# Mutating an antibody Fv against a VapC family toxin

An exposed isoleucine near the end of a helix, ringed by VL side chains, marked this site on a type II toxin-antitoxin system VapC family toxin from Sphingobacteriaceae. All structures and binding outcomes here were computed, not measured.

Target: MKILLDAHTLIWFTEGDAKLSFNAKTEIAKDENQRFISIASLWEIVIKTSIGKLELNQSIIDVKTVLDVNNISLLGINFNHLSILLNLPQHHKDPFDRLIISQAISENLTIISSDQHFSAYPVPVIW

Starting Fv: VH: EVQLVQSGAEVKKPGESLKISCKGSGYTFTSSSIGWVRQMPGKGLEWMGYIYAGGLKTRYSEKFKVQVTISADKSISTAYLQWSSLKASDTAMYYCARMEVHSKDVSGYDVWGQGTLVTVSS VL: DIVMTQTPLSLSVTPGQPASISCRSSQSLTHEFGYILLHWYLQKPGQSPQLLIYEGSNRFSGVPDRFSGSGSGTDFTLKISRVEAEDVGVYYCMQLNPETVTFGQGTKVEIK

Here is the predicted structure of the unmutated complex.
């Protein structure tokens, strides 16, 4: 199964935070799953850290090492993603969430997230 | 239930040291910061500083950074505010407050301790 | 440091009437993507402060809908549509940034 972590799921997974659900932890740990994080989620982390909404134990610059160690692939943004985003219903206003929803639709990914807003979209969500 | 329980009231003399505590329960201590807030008698709220318990990182208000030390013990989910030499002007109510630093929704100090009254007099 | 100025400093209100409290900051508290770094607290007599409104306009859990927050940039307002006896106390705005936290002077609300 191809899974896409949102920003908070990545943080909670790498820091061993109890906010990460049992189901999410189980799916992320399965060797047969392919794990992805969007470049948009990394950008979200940078912004939220700069305004105090996130605090990290380690530098954001070390994120590449965290991704490599955990076999998490970085998903770039392409025109297919943006085409889907252009026509995405506006159930939700967060631009980062809307982009990763569009990427998940385009790439047939299952989103791992606690965010209730994702349920309004045609994407599989695990939590 | 998320709770912050502070140590009891203190009566001290000028020049004495003091360490007051704030114990958290009902949440993951290392995923939050604890802020300390002073309220002098009849006055408003003054932020003193905070500690992020996960990385033990501290920040201080410029006014307080040489006057107090903020610390934490992760093993007992407890934050501390400490003076090496108290002054009469330190007489005040001291609150601790929690902020989740990885929340997707709530921001700011959402849970407060009951306060610790510190009286410094000859 | 960011200076937070509240007006009025004291407010005497007839029960059931509206109340409005203004908070002005020395710097913009509106960040990229619309994040607002401004919060409102109430300290009832003899109690610890409690969170009312976070990020400009979001009511904290359990806060009655007669409380509302608005504003952006440097100007923010807390409104109470119908003041009740339980609403007496001192109201503080608070700015939060990664470097510092600053409270306003407080606005004392009383019933007349």
């Amino acid at each position: 199964m191809k899974i896409l972590l949102d920003a908070h799921t990545l943080i909670w997974f790498t820091e061993g935070d109890a906010k990460l659900s049992f189901n999410a932890k189980t799916e992320i740990a399965k060797d047969e799953n392919q794990r992805f994080i969007s470049i948009a989620s990394l950008w979200e982390i940078v912004i939220k850290t700069s305004i105090g909404k996130l605090e990290l134990n380690q530098s954001i610059i070390d994120v590449k090492t965290v991704l490599d160690v955990n076999n998490i692939s970085l998903l770039g943004i392409n025109f297919n993603h943006l085409s889907i985003l252009l026509n995405l219903p506006q159930h939700h206003k967060d631009p980062f969430d809307r982009l990763i929803i569009s990427q998940a639709i385009s790439e047939n990914l299952t989103i791992i997230s606690s965010d209730q807003h994702f349920s309004a979209y045609p994407v599989p969500v695990i939590w | 239930e998320v709770q912050l329980v502070q140590s009891g009231a203190e009566v001290k003399k000028p020049g004495e040291s003091l360490k007051i505590s704030c114990k958290g329960s009902g949440y993951t201590f290392t995923s939050s910061s604890i802020g300390w807030v002073r309220q002098m008698p009849g006055k408003g709220l003054e932020w003193m500083g905070y500690i992020y318990a996960g990385g033990l990182k501290t920040r201080y208000s410029e006014k307080f950074k040489v006057q107090v030390t903020i610390s934490a013990d992760k093993s007992i989910s407890t934050a501390y505010l400490q003076w090496s030499s108290l002054k009469a002007s330190d007489t005040a109510m001291y609150y601790c407050a929690r902020m989740e630093v990885h929340s997707k929704d709530v921001s700011g100090y959402d849970v407060w301790g009951q306060g610790t009254l510190v009286t410094v007099s000859s | 440091d960011i200076v937070m100025t509240q007006t009025p400093l004291s407010l005497s209100v007839t029960p059931g009437q509206p109340a409005s409290i203004s908070c002005r900051s020395s710097q913009s508290l509106t960040h990229e993507f619309g994040y607002i770094l401004l919060h409102w607290y109430l300290q009832k007599p003899g109690q610890s402060p409690q969170l009312l409104i976070y990020e400009g306009s979001n009511r904290f859990s359990g806060v009655p809908d007669r409380f509302s927050g608005s504003g952006s940039g440097t100007d923010f307002t807390l409104k109470i549509s119908r003041v009740e006896a339980e609403d007496v106390g001192v109201y503080y705005c608070m700015q939060l940034n990664p470097e510092t936290v600053t409270f306003g002077q407080g606005t004392k609300v009383e019933i007349k």

Numbering is sequential along each chain rather than following an antibody scheme.

## VL Y35Q

VL Tyr35, in CDR-L1, lay against target Lys48, Ile51 and Lys53. In the prediction, the Y35Q variant seemed to bind less strongly than the starting design, which remained the current lead. Glutamine could not be placed reliably, but it probably offered less surface than a ring to the isoleucine and the lysine stems.

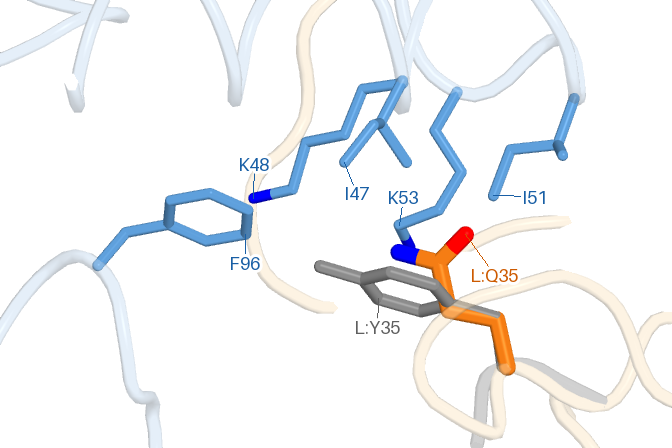
VL Y35Q laid onto the earlier pose, with the old side chain gray, the new one orange, and target residues including Lys48, Ile51 and Lys53 blue. Here and below, any dashes link polar atoms that lie close in one sampled model; the text follows the consensus of the predictions, so the two can differ.

## VH G55K/K104R

VH Gly55, in CDR-H2, grazed target Asn57. VH Lys104, in CDR-H3, formed salt bridges with target Asp6 and Asp115 and leaned on His8. As modelled, the G55K/K104R variant may well have bound more tightly than the current lead, and it took that place.

VH Lys55 paired with target Glu15 and rested on Asn57. VH Arg104 kept the lysine's contacts and added a hydrogen bond to target Ser114. Nearby, VH His102 gained contacts along target Lys53 to Glu55, while VH Val101 lost its backbone hydrogen bond to target Glu55. The added polar contacts may have helped, though this variant could not separate the mutations.

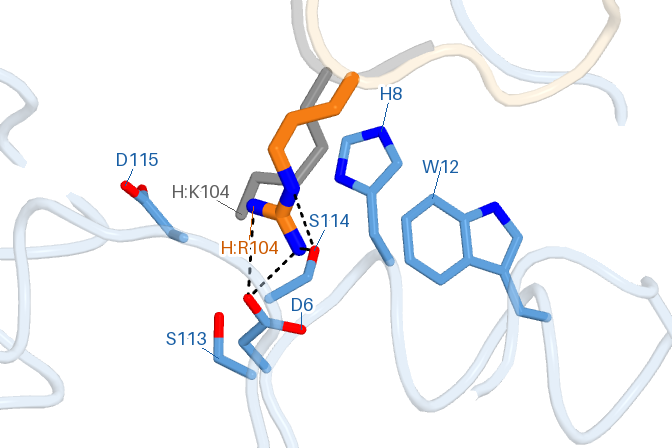
VH K104R near target Asp6, His8, Ser114 and Asp115.

## VL P98A

VL Pro98, in CDR-L3, sat against target Ser50 and Ile51. Under P98A, predicted binding was essentially unaffected, and proline was retained. Alanine only brushed target Thr49 to Gly52, suggesting that close packing here contributed little.

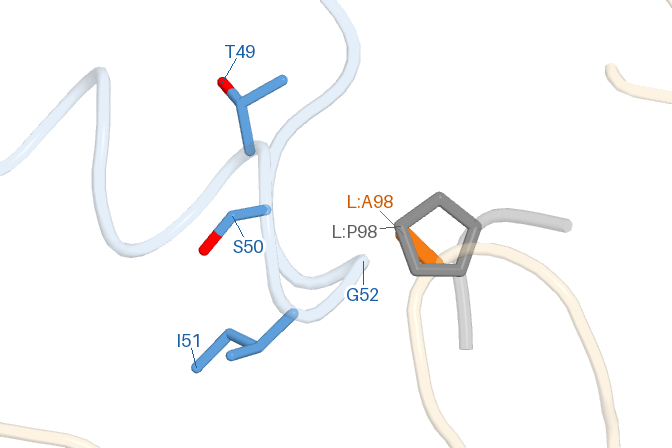
VL P98A beside target Thr49, Ser50, Ile51 and Gly52.

## VL F33I

VL Phe33, in CDR-L1, occupied a hydrophobic patch formed by target Trp43, Ile47 and Phe96. Computationally, the Fv carrying F33I bound unfavorably compared with the current lead and was dropped. Isoleucine still reached target Ile47 and Phe96 but missed Trp43, and VH His102 also lost some contacts. The shorter, branched side chain probably filled the patch less well.

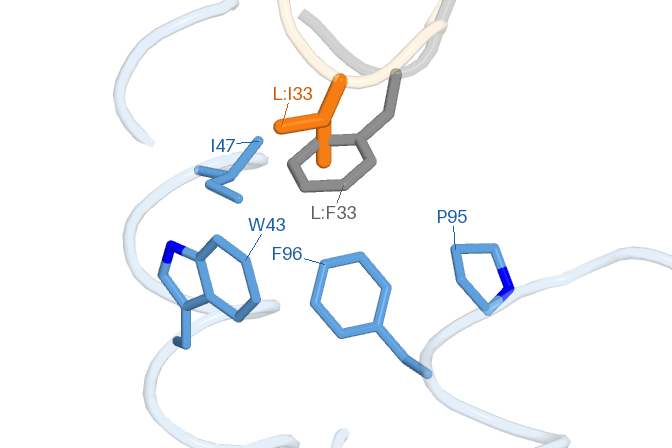
VL F33I with target Trp43, Ile47, Pro95 and Phe96.

## VH H102L

VH His102, in CDR-H3, touched target Ile11, Leu54 and Glu55 and hydrogen-bonded to the backbone of that glutamate. Its own backbone bonded to target Trp12 and Lys53. For the H102L variant, predicted affinity declined sharply, so histidine stayed. No dependable pose emerged, but leucine's inability to form side-chain hydrogen bonds was a plausible cause.

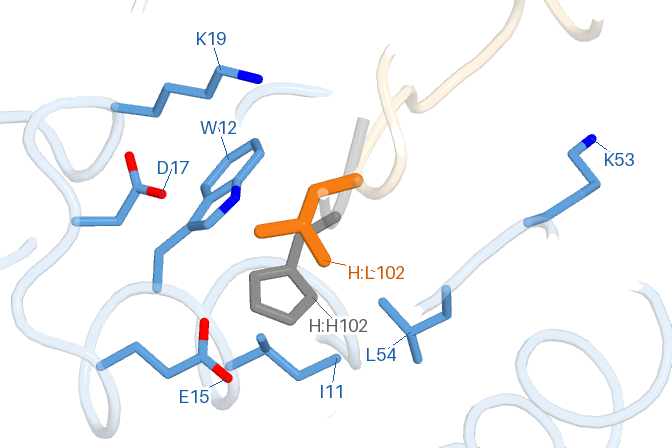
VH H102L near target Ile11, Trp12, Glu15 and Leu54.

## VH V101T

VH Val101, in CDR-H3, rested against target Glu55. The V101T variant seemed to bind more strongly in the prediction and became the current lead.

Threonine kept the packing, restored the backbone-to-backbone hydrogen bond with target Glu55, and bonded to that backbone through its hydroxyl too. VH Tyr52 gained contacts along target Glu55 to Asn57, while VH His102 gave some up. A polar group on a valine-shaped side chain likely suited this exposed loop backbone.

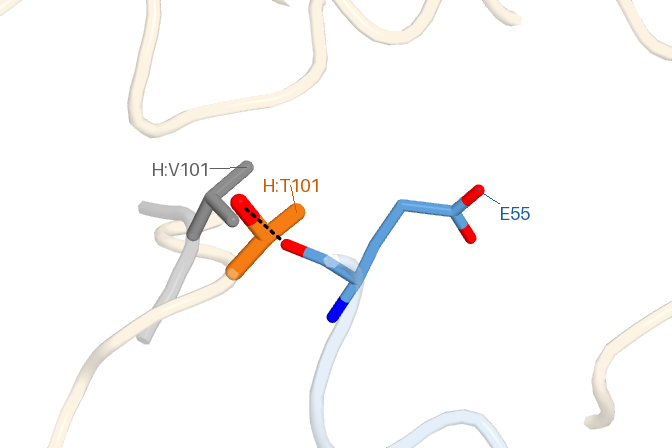
VH V101T beside target Glu55.

## VH T30Y/S107E

VH Thr30, in CDR-H1, lightly touched target Asn57, and VH Ser107, in CDR-H3, just reached target Lys53. As modelled, the T30Y/S107E variant may well have bound far less tightly than the current lead, and neither mutation was kept. Its pose was too uncertain to explain the loss or assign it to either change.

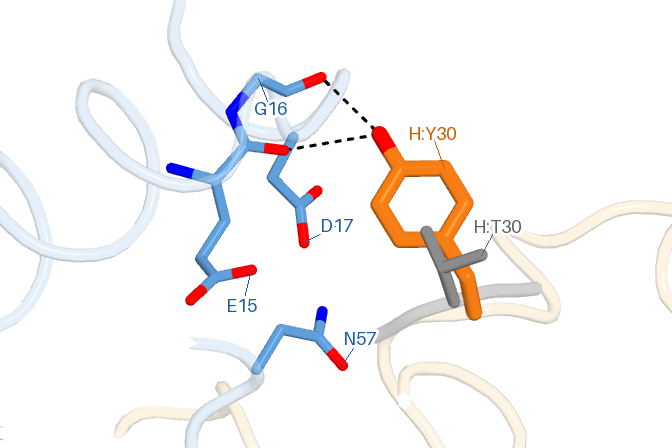
VH T30Y near target Glu15, Gly16, Asp17 and Asn57.

## VH S31N/Y52F

VH Ser31, in CDR-H1, hydrogen-bonded to target Asp17. VH Tyr52, in CDR-H2, lay along target Glu55, Leu56 and Asn57 and bonded to that loop's backbone. Under S31N/Y52F, predicted binding was better, and both mutations entered the current lead.

VH Asn31 held on to target Asp17 and also reached the Glu15 backbone. VH Phe52 preserved the packing without the hydroxyl's bonds. Elsewhere, VH Tyr50 bonded to target Glu55 and VH His102 to target Glu15. These new hydrogen bonds may have outweighed the lost ones, but neither mutation was tried alone.

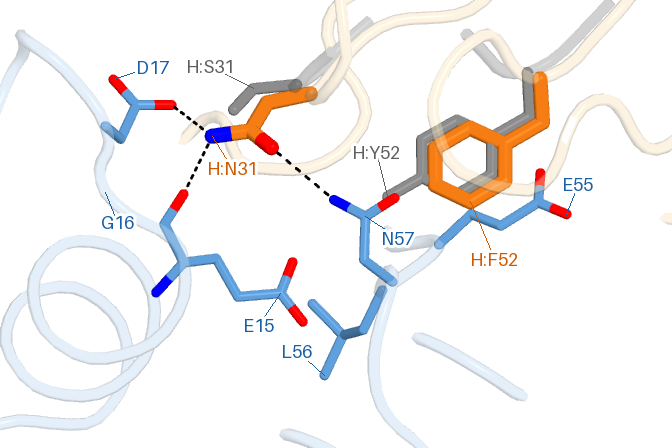
VH S31N/Y52F with target Glu15, Asp17, Glu55, Leu56 and Asn57.

## VL F33V

VL Phe33 by now contacted target Pro95 as well as Trp43, Ile47 and Phe96. Computationally, the F33V variant compared unfavorably with the current lead and was set aside. Valine touched only target Ile47, consistent with the patch needing a larger side chain to span it.

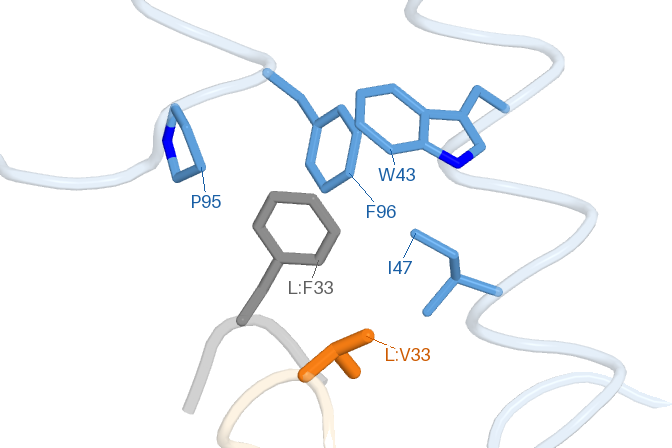
VL F33V facing target Trp43, Ile47, Pro95 and Phe96.

## VH H102R

VH His102 now nestled against target Ile11, Glu15 and Leu56, with hydrogen bonds to Trp12, Glu15 and the Glu55 backbone. For the H102R variant, predicted affinity declined, and the current lead stood.

Arginine formed a salt bridge with target Glu15 and kept most contacts, but lost Ile11. VH Thr28, Tyr50 and Phe52 also shed contacts. Together with the leucine result, this suggested that the position needed both polarity and histidine's compact shape.

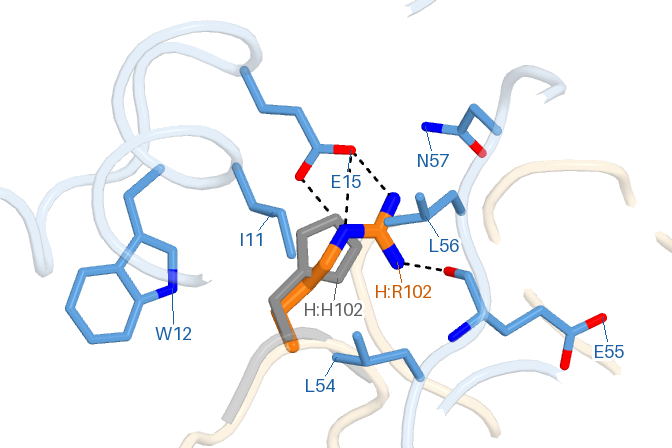
VH H102R among target Ile11, Trp12, Glu15, Glu55 and Leu56.

## VL F33D

This mutation put a carboxylate where VL Phe33 met target Trp43, Ile47, Pro95 and Phe96. In the prediction, the F33D variant seemed to bind far less strongly than the current lead, and it was discarded. Aspartate reached only target Ile47, and contacts around CDR-H2 rearranged. Valine had lost the same packing at less cost, so placing charge against a hydrophobic surface probably added a penalty.

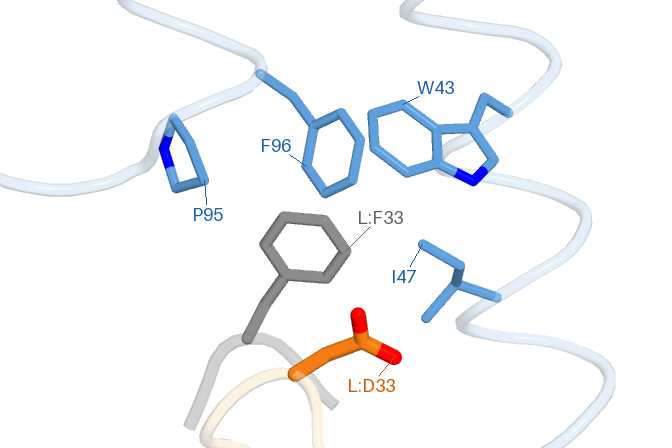
VL F33D beside target Trp43, Ile47, Pro95 and Phe96.

## VH E100D

VH Glu100, in CDR-H3, formed a salt bridge with target Lys19. Taken alone, E100D may well have tightened the modelled binding, and it joined the current lead. Aspartate kept the salt bridge but sat near the like charge of target Asp17, so the contacts did not explain the gain.

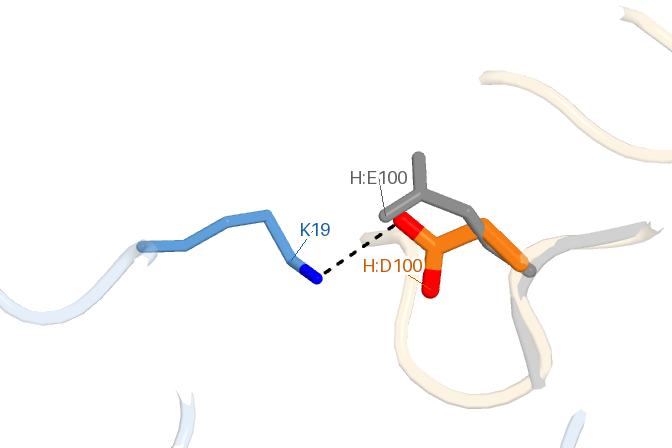
VH E100D with target Lys19.

## VL E55D

VL Glu55, in CDR-L2, lay against target Lys53 and paired with its charge. Under E55D, predicted binding was about the same, and glutamate was kept. Aspartate preserved the salt bridge but lost the packing, while VL Leu37 gained contact with that lysine, perhaps compensating.

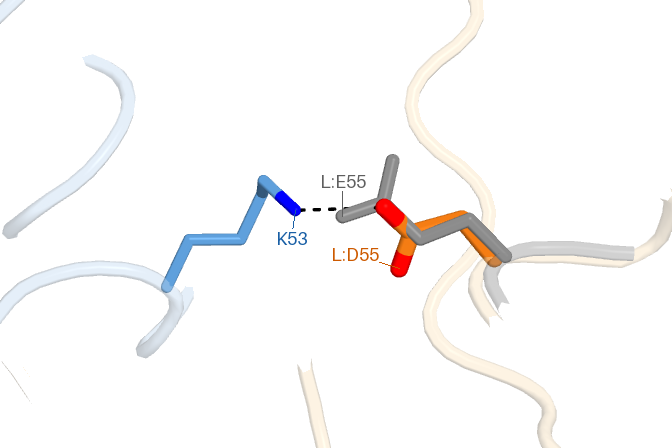
VL E55D with target Lys53.

## VH R104K

VH Arg104 now lay against target His8, Trp12 and Asp115, with a hydrogen bond to Ser114 and a salt bridge to Asp115. Computationally, the Fv carrying the R104K reversion bound comparably to the current lead, which retained arginine.

Lysine lost the bond to target Ser114 but gained a salt bridge with Asp6, so either cation appeared to suit this acidic spot. That hinted that VH G55K had mattered more in the earlier pair, although the background had since changed.

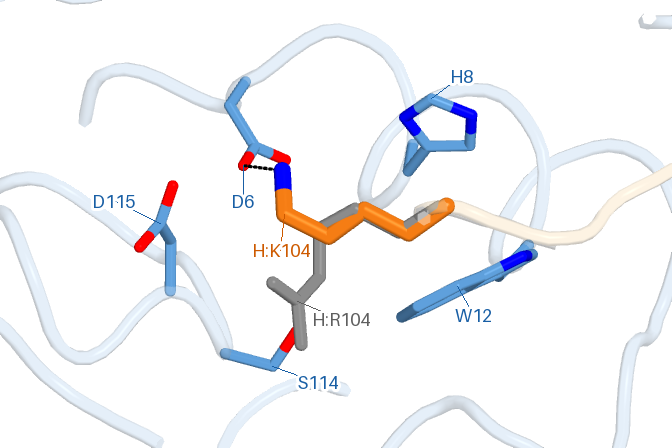
VH R104K near target Asp6, His8, Trp12, Ser114 and Asp115.

## VH S31N/Y52F/G55K/E100D/V101T/K104R

The best design overall carried these VH mutations with an unchanged VL. It was predicted to bind far better than the start, with a confidently modelled interface.

Final Fv: VH: EVQLVQSGAEVKKPGESLKISCKGSGYTFTNSSIGWVRQMPGKGLEWMGYIFAGKLKTRYSEKFKVQVTISADKSISTAYLQWSSLKASDTAMYYCARMDTHSRDVSGYDVWGQGTLVTVSS VL: DIVMTQTPLSLSVTPGQPASISCRSSQSLTHEFGYILLHWYLQKPGQSPQLLIYEGSNRFSGVPDRFSGSGSGTDFTLKISRVEAEDVGVYYCMQLNPETVTFGQGTKVEIK

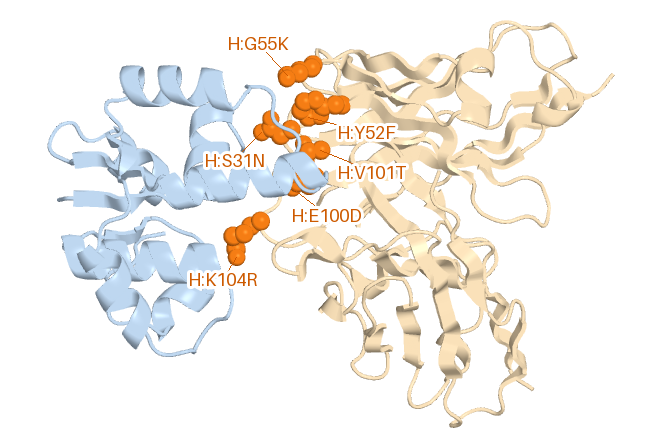
The whole final complex, with the target pale blue, the Fv pale orange, and side chains that differ from the start as orange spheres.

In VL, the predictions favored aromatic rings: Phe33 across the target's Trp43, Ile47, Pro95 and Phe96 patch, and Tyr35 against target Lys48 and Ile51. Either acid served at VL 55 opposite target Lys53, and VL 98 tolerated alanine.

In VH, they favored a polar CDR-H3, with Asp100 facing target Lys19, Thr101 bonding to the target Glu55 backbone, His102 fitting against target Ile11 and Glu15, and arginine or lysine at 104 near target Asp115. VH Asn31, Phe52 and Lys55 completed the interface around target Asn57, though each was favored only as part of a pair.

The changes to avoid, according to the predictions, were smaller or especially acidic side chains at VL 33, glutamine at VL 35, leucine or arginine at VH 102, and the VH T30Y/S107E combination.